User: My target is a MarR family DNA-binding transcriptional regulator from Barrientosiimonas: MPAPLPSDQELMSRLRRVMHALRHHSMAALEPYDLTPHQARAFLTISRACDDGAPMRLKDLADVLRIAPRSATEVTDALESGDLVRREPSPTDRRAMVLRVTDKGAKVAREVRAAQADQPLLATLSETDRRRLGEILGRLSTRAEATEKP

My starting minibinder has 91 residues: GLRELIRDLRFRLAELRRPLRRYRRNPSESTRAALADAFARFDEAYFAARRAARRARRAGESSEDLEDLEDLVEDVEGIYFEVDDMLYAFD

Co-folded model of the target and the binder:
């Protein structure tokens, strides 16, 4: 038997609960590594640049994350303190310093990416429900973007 | 200690108010950068408090300071996620 149609308020409440659970899982995945979401964001950005063969300078990190230089320095210091990142001379200009992941950092980056990609709550969806939810969310997302653009 | 974490988290929450108000009124690269700067410090304080509260609870601590810290962490969680969304939801 079909459930009664939920009100707008009930739908909003359900969305908030689901989003909270997904975010809580993503945050919990960082706990074994003593990383905050901000630190993880910076760390994985640095790691990706290294993987791409184009390690970043501190100013590049600030630009990519769209944060003040002071904030980029502070987050990098935190990552260095945890032995995840270090400053090294650029391979193309030894007077310039670039940000590299340590051996420990490379291992942690792989583990964090794997842990964050795994969302157990979403894994409970049947194939049919996953497809339908994706279609519904896609329509709402498209409409929300159209409404917000001038 | 727990009391020191409470004071720090309250301080960083208070530091967040003006940049948040300014960004809401006039979204720009400069107001976003100011909010992101304050948020970076709030992020660190929030997670330090959250971690310490969990560690103390697991160790069996029962104190007014622990209850106060747990209440504060719960109270600010909403603003944490709101600002994180504003800055980073579409990265």
């Amino acid at each position: 038997m079909p459930a009664p149609l939920p009100s707008d308020q009930e739908l909003m409440s359900r969305l908030r609960r689901v989003m909270h659970a997904l975010r809580h899982h993503s945050m919990a995945a960082l706990e074994p590594y003593d990383l905050t979401p901000h630190q993880a964001r910076a760390f994985l950005t640095i790691s990706r640049a290294c993987d791409d063969g184009a390690p970043m300078r501190l100013k590049d990190l600030a630009d990519v994350l769209r944060i003040a230089p002071r904030s980029a320095t502070e987050v990098t210091d935190a990552l260095e303190s945890g032995d995840l990142v270090r400053r090294e001379p650029s391979p193309t200009d030894r007077r310039a310093m670039v940000l590299r992941v340590t051996d420990k950092g490379a291992k942690v980056a792989r583990e964090v990416r794997a842990a964050q990609a795994d969302q157990p709550l979403l894994a409970t969806l049947s194939e049919t429900d996953r497809r339908r939810l994706g279609e519904i969310l896609g329509r709402l997302s498209t409409r929300a973007e159209a409404t917000e653009k001038p | 200690g727990l009391r020191e974490l409470i004071r720090d988290l309250r301080f960083r929450l208070a530091e967040l108010r003006r940049p948040l108000r300014r960004y809401r009124r006039n979204p720009s690269e400069s107001t976003r950068a100011a909010l992101a700067d304050a948020f970076a410090r709030f992020d660190e304080a929030y997670f330090a408090a959250r971690r310490a509260a969990r560690r103390a609870r697991r160790a069996g601590e029962s104190s007014e300071d622990l209850e106060d810290l747990e209440d504060l962490v719960e109270d600010v969680e909403g603003i944490y996620f709101e600002v994180d969304d504003m800055l980073y939801a579409f990265d």

Where do they meet?

Model: Binder helices 2 and 3 cover target Met27, Thr36, Pro37 and His38, ringed by charged residues. All structures and binding effects here are computed, not measured, and may be mistaken.

User: In the binder, Arg41 pairs with target Glu74 near Arg70, Glu44 grazes target Thr36, and Phe81 meets target Arg23 and Met27. With p.Arg41Lys, p.Glu44Leu and p.Phe81Trp, does it hold on as well?

Model: Yes, even better, by prediction, making this variant the baseline. Lys41 keeps the salt bridge without crowding target Arg70, Leu44 makes little contact, and Trp81 adds target Pro37. Reduced repulsion and broader packing may both contribute.

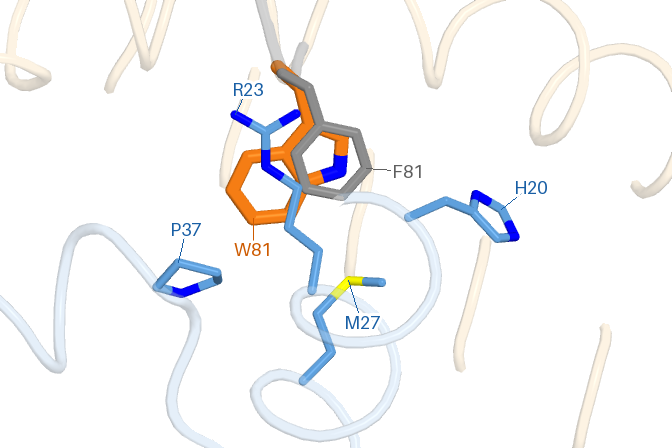
Mutation p.Phe81Trp (old side chain gray, new orange) beside target Arg23, Met27 and Pro37 (blue). Throughout, dashed lines are the polar contacts of just the one model drawn; the discussion ignores those that don't recur across predictions.

User: Arg32 hydrogen-bonds to target Arg66's backbone, Asp37 to target Ser71, and Arg50 contacts target Met27 and Glu31. Do p.Arg32Phe, p.Asp37Tyr and p.Arg50Ser strengthen, weaken or preserve binding?

Model: They weaken it greatly, by this estimate. Phe32 still meets target Arg66, Tyr37 shifts to target Arg70, and Ser50 loses contact. The lost polar pairings probably matter.

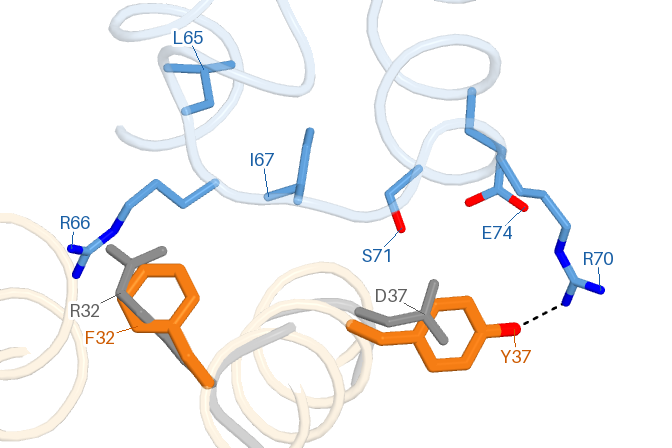
Mutations p.Asp37Tyr and p.Arg32Phe beside target Arg66, Arg70 and Ser71.

User: Helix 3's Asp84 pairs with target Arg41. Determine whether binding rises after p.Asp84Tyr.

Model: No, predicted binding stays flat. Tyr84 rests against target Pro37 while binder Asp91 takes over the salt bridge, perhaps an even trade. The baseline stands.

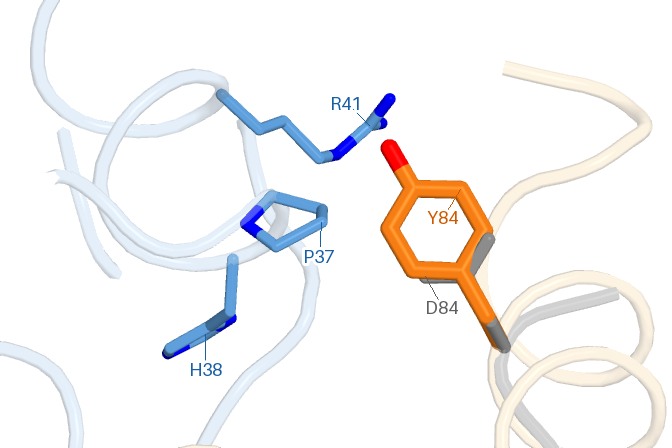
Mutation p.Asp84Tyr beside target Pro37 and Arg41.

User: Helix 3's Glu77 hydrogen-bonds to target His24. Does the p.Glu77Phe variant hold on as well?

Model: Yes, about as well in the model, and it is not kept. The ring covers target His20, His24 and Met27, possibly offsetting the lost bond.

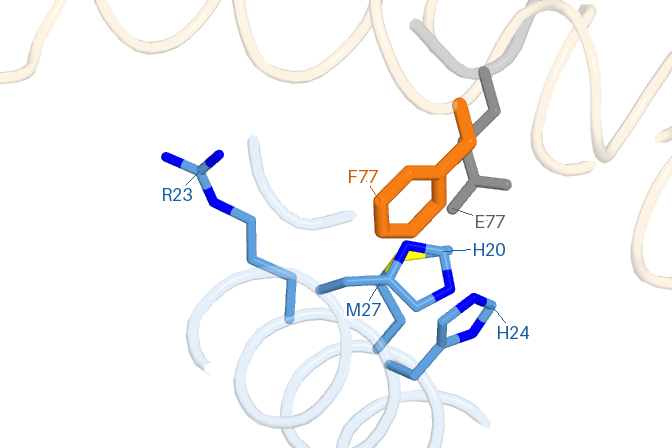
Mutation p.Glu77Phe beside target His20, His24 and Met27.

User: Arg32 contacts target Arg66, Phe47 target Met27, Thr36 and Pro37, and Arg50 target Met27 and Glu31. What is your estimate for p.Arg32Tyr, p.Phe47Tyr and p.Arg50Ser?

Model: Predicted binding weakens sharply. Tyr47 hydrogen-bonds to target Asp34, but Tyr32 loses the backbone bond and Ser50 disengages. Losing both arginines is again a plausible cause, though neither is isolated.

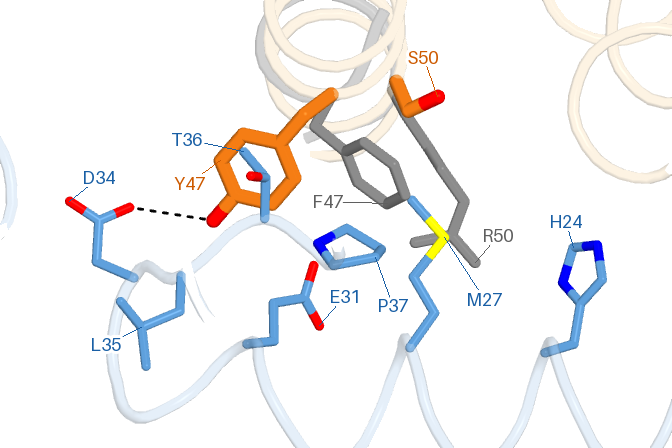
Mutations p.Phe47Tyr and p.Arg50Ser beside target Met27, Glu31 and Asp34.

User: Helix 1's Pro19 has no stable contact, Ala33 grazes target Ala68, and Asp84 pairs with target Arg41. Does binding rise after p.Pro19Ala, p.Ala33Leu and p.Asp84Tyr?

Model: Yes, it is predicted to rise, and all three enter the baseline. Leu33 meets target Ile67, while Tyr84 touches only lightly. Since p.Asp84Tyr alone is neutral, leucine's hydrophobic contact or a steadier helix without proline may be responsible.

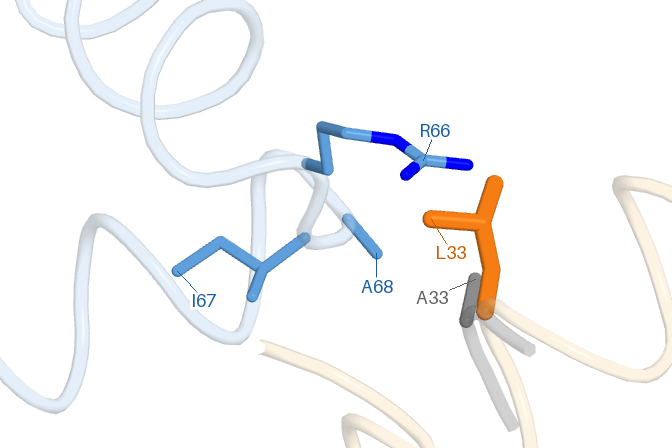
Mutation p.Ala33Leu beside target Ile67 and Ala68.

User: Ala36 brushes target Arg66 and Ile67, Asp43 hydrogen-bonds to target Thr36, and loop residue Phe90 meets target Ala144, Glu145 and Glu148. Does the hold survive p.Ala36His, p.Asp43Lys and p.Phe90Asn?

Model: No, the predicted hold is far poorer, with no reliable placement from which to read contacts. Reversing binder Asp43's charge is one suspect.

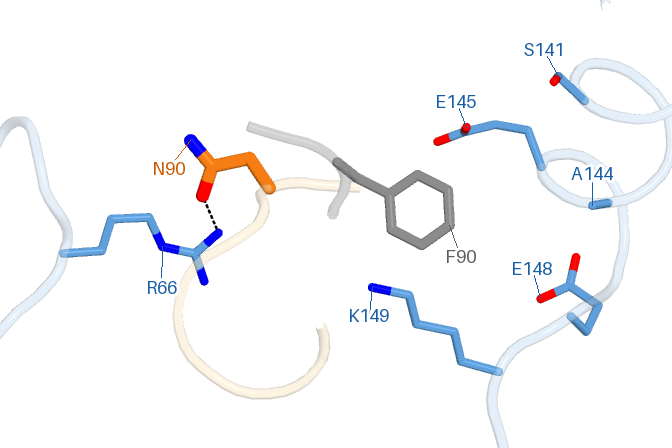
Mutation p.Phe90Asn beside target Ala144, Glu145 and Glu148.

User: Helix 2's Ala40 touches target His38. Does p.Ala40Val strengthen, weaken or preserve binding?

Model: It strengthens binding, by this estimate, and joins the baseline. Valine reaches target Ile67, Ser71 and Val75, probably filling a largely hydrophobic space that alanine leaves open.

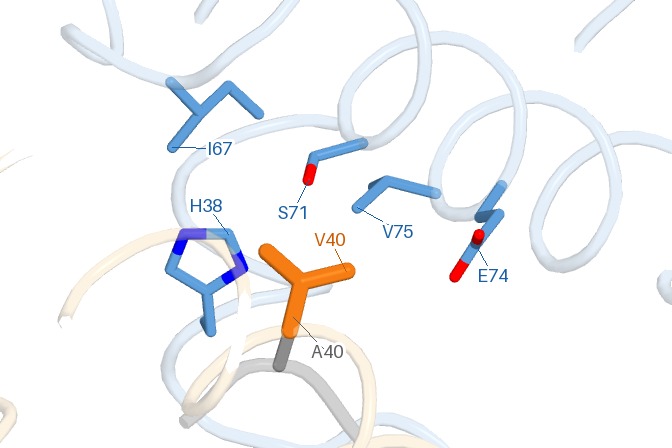
Mutation p.Ala40Val beside target Ile67, Ser71 and Val75.

User: Tyr46 touches target Met27, Phe47 target Asp34 and Thr36, and Phe90 the target helix around Glu145. Determine whether binding rises after p.Tyr46Phe, p.Phe47Gly and p.Phe90Gly.

Model: No, computed binding stays flat, so the baseline remains. Phe46 retains target Met27, while both glycines lose their packing. Those two rings may be dispensable, or new contacts elsewhere may compensate.

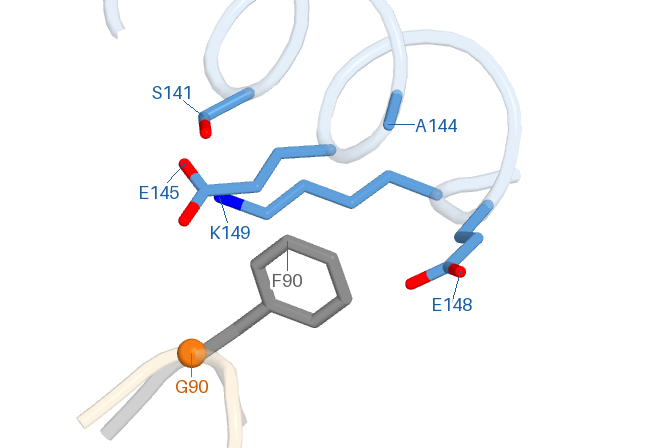
Mutation p.Phe90Gly beside target Ala144, Glu145 and Glu148.

User: Phe47 meets target Asp34 and Thr36, Glu77 skims target His24 and Met27, and Tyr88 hydrogen-bonds to target His38 and Leu65. With p.Phe47Asn, p.Glu77Asp and p.Tyr88His, does the binder hold as well?

Model: Yes, about as well, by prediction, and none is adopted. Asp77 loses contact and His88 retains only target Arg41, but Asn47 hydrogen-bonds to target Gln39 and Asp34's backbone, perhaps balancing the losses.

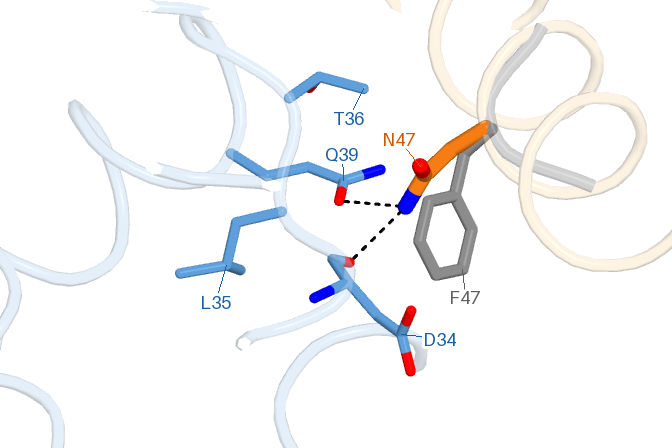
Mutation p.Phe47Asn beside target Asp34, Thr36 and Gln39.

User: Glu77 skims target His24, Trp81 covers target Arg23, Met27 and Pro37, and Phe90 lies around target Glu145. What is your estimate for p.Glu77Phe, p.Trp81Phe and p.Phe90Asn?

Model: Binding is preserved, by this estimate, leaving the baseline unchanged. Phe77 packs along target His20 to Met27, and Asn90 only grazes the target. Phe81 keeps tryptophan's three partners, suggesting either ring serves here.

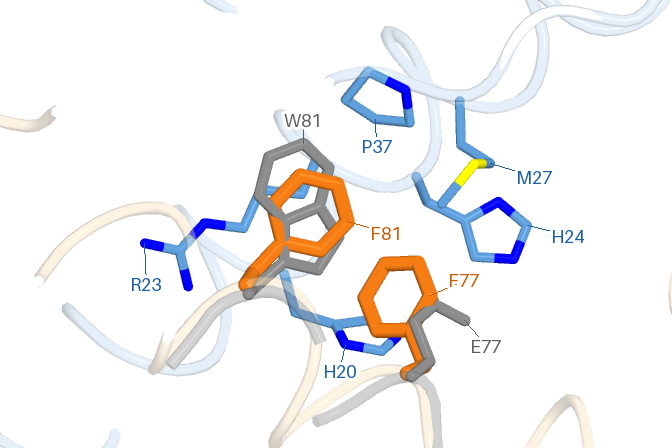
Mutations p.Trp81Phe and p.Glu77Phe beside target Arg23, His24 and Met27.

User: Helix 2's Asp37 hydrogen-bonds to target Ser71. Does binding rise after p.Asp37Tyr alone?

Model: No, predicted binding falls steeply. Tyr37 trades that bond for packing against target Arg70, and binder Val40 loses target Ile67 and Ser71. The bulky ring probably disturbs the neighboring fit.

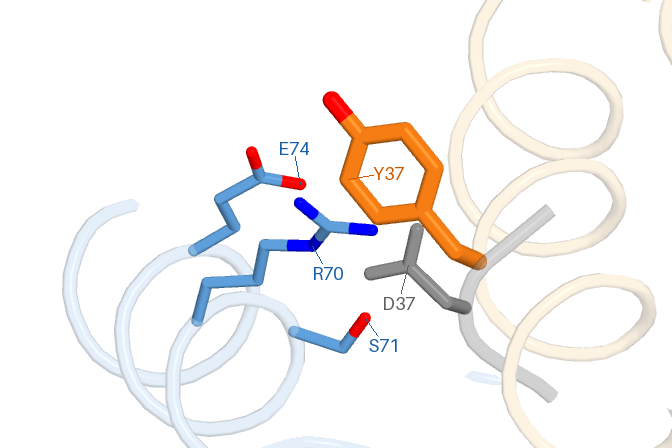
Mutation p.Asp37Tyr beside target Arg70 and Ser71.

User: Lys41 forms a salt bridge with target Glu74. Does the p.Lys41Gln variant hold on as well?

Model: Yes, about as well in the model, and lysine stays. Glutamine hydrogen-bonds to the same glutamate, so the charge seems optional.

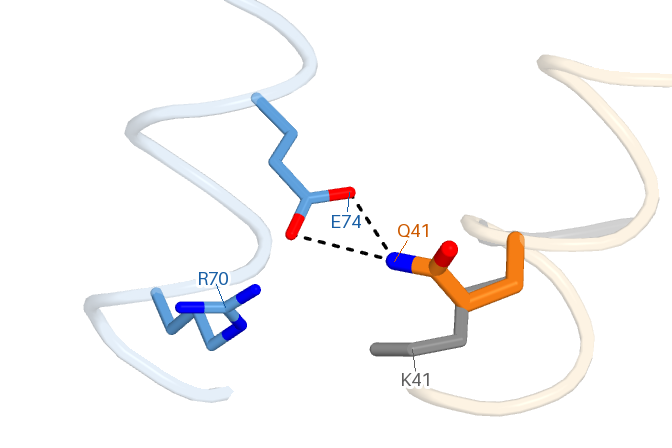
Mutation p.Lys41Gln beside target Arg70 and Glu74.

User: Helix 2's Asp43 hydrogen-bonds to target Thr36. Does p.Asp43His strengthen, weaken or preserve binding?

Model: It weakens binding greatly, by this estimate. Histidine keeps the bond and adds target His38, but binder Val40 loses target Ile67 and Val75. Aspartate's small size or charge apparently matters too.

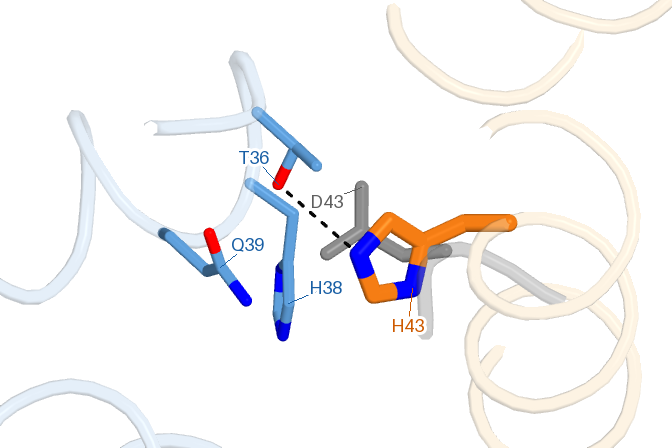
Mutation p.Asp43His beside target Thr36 and His38.

User: At that same contact with target Thr36, determine whether binding rises after p.Asp43Leu.

Model: No, it is predicted to fall sharply, and no dependable arrangement emerges. Leucine resembles aspartate in shape but is nonpolar, which likely suits this polar spot poorly.

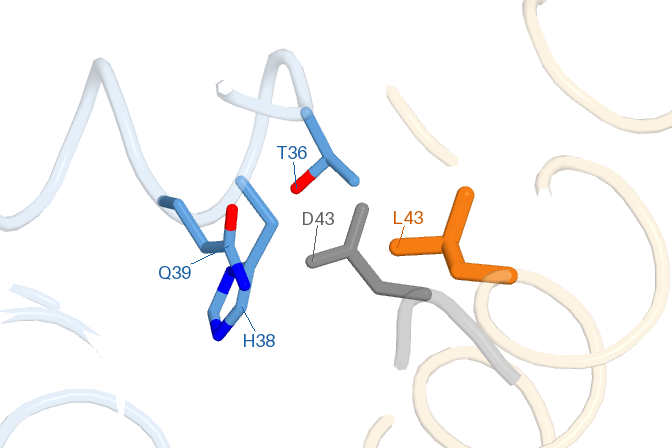
Mutation p.Asp43Leu beside target Thr36, His38 and Gln39.

User: Leu44 touches target Glu74, Tyr80 target Pro37 and His38, and Tyr84 those two plus target Arg41. With p.Leu44Pro, p.Tyr80Glu and p.Tyr84Trp, does the binder hold as well?

Model: No, it is expected to hold less well. Glu80 and Trp84 reach target Arg23, but Pro44 hardly touches and binder Asp43 loses its bond to target Thr36. Proline may distort helix 2, and losing Tyr80's ring may also cost.

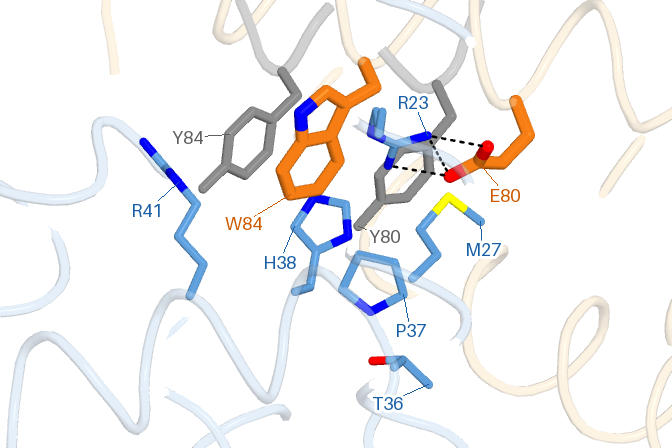
Mutations p.Tyr84Trp and p.Tyr80Glu beside target Arg23, Pro37 and His38.

User: Asp37 bonds to target Ser71, Tyr46 touches target Met27, and Arg50 pairs with target Glu31. What is your estimate for p.Asp37His, p.Tyr46Phe and p.Arg50Tyr?

Model: Predicted binding is preserved, and the baseline stands. Tyr50 meets target Met27 as Phe46 leaves it. His37 hydrogen-bonds to target Arg70 and Ser71, and keeping the latter may explain why histidine is tolerated where tyrosine is not.

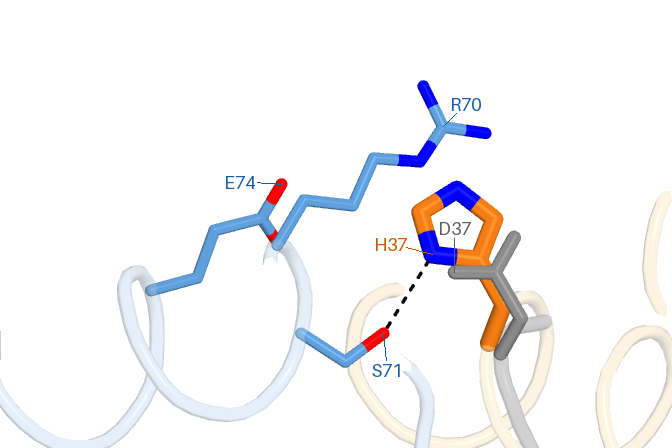
Mutation p.Asp37His beside target Arg70 and Ser71.

User: Which design is best overall?

Model: The one carrying p.Pro19Ala, p.Ala33Leu, p.Ala40Val, p.Arg41Lys, p.Glu44Leu, p.Phe81Trp and p.Asp84Tyr, predicted to bind far better than the start: GLRELIRDLRFRLAELRRALRRYRRNPSESTRLALADAFVKFDLAYFAARRAARRARRAGESSEDLEDLEDLVEDVEGIYWEVYDMLYAFD

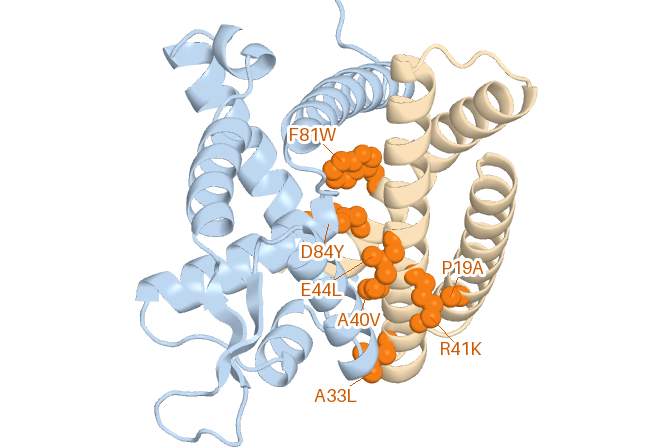
The final complex, with the target pale blue, the binder pale orange and changed side chains as orange spheres.

User: What does this target want from a binder?

Model: On binder helix 2, the predictions favor a small acid at 43 against target Thr36, a side chain at 37 that hydrogen-bonds to target Ser71, and compact, hydrophobic valine at 40 near target Ile67, possibly helped by leucine at 33. Binder position 41 accepts lysine or glutamine. On helix 3, aromatics at 80, 81, 84 and 88 cover the target around Pro37, although their individual worth is unresolved. Binder positions 47, 77 and 90 appear tolerant.

The predictions argue against tyrosine at binder position 37 and histidine or leucine at 43. Judging only from combined mutations, they also discourage lysine at 43, replacing Arg32 and Arg50 together, and pairing proline at 44 with glutamate at 80.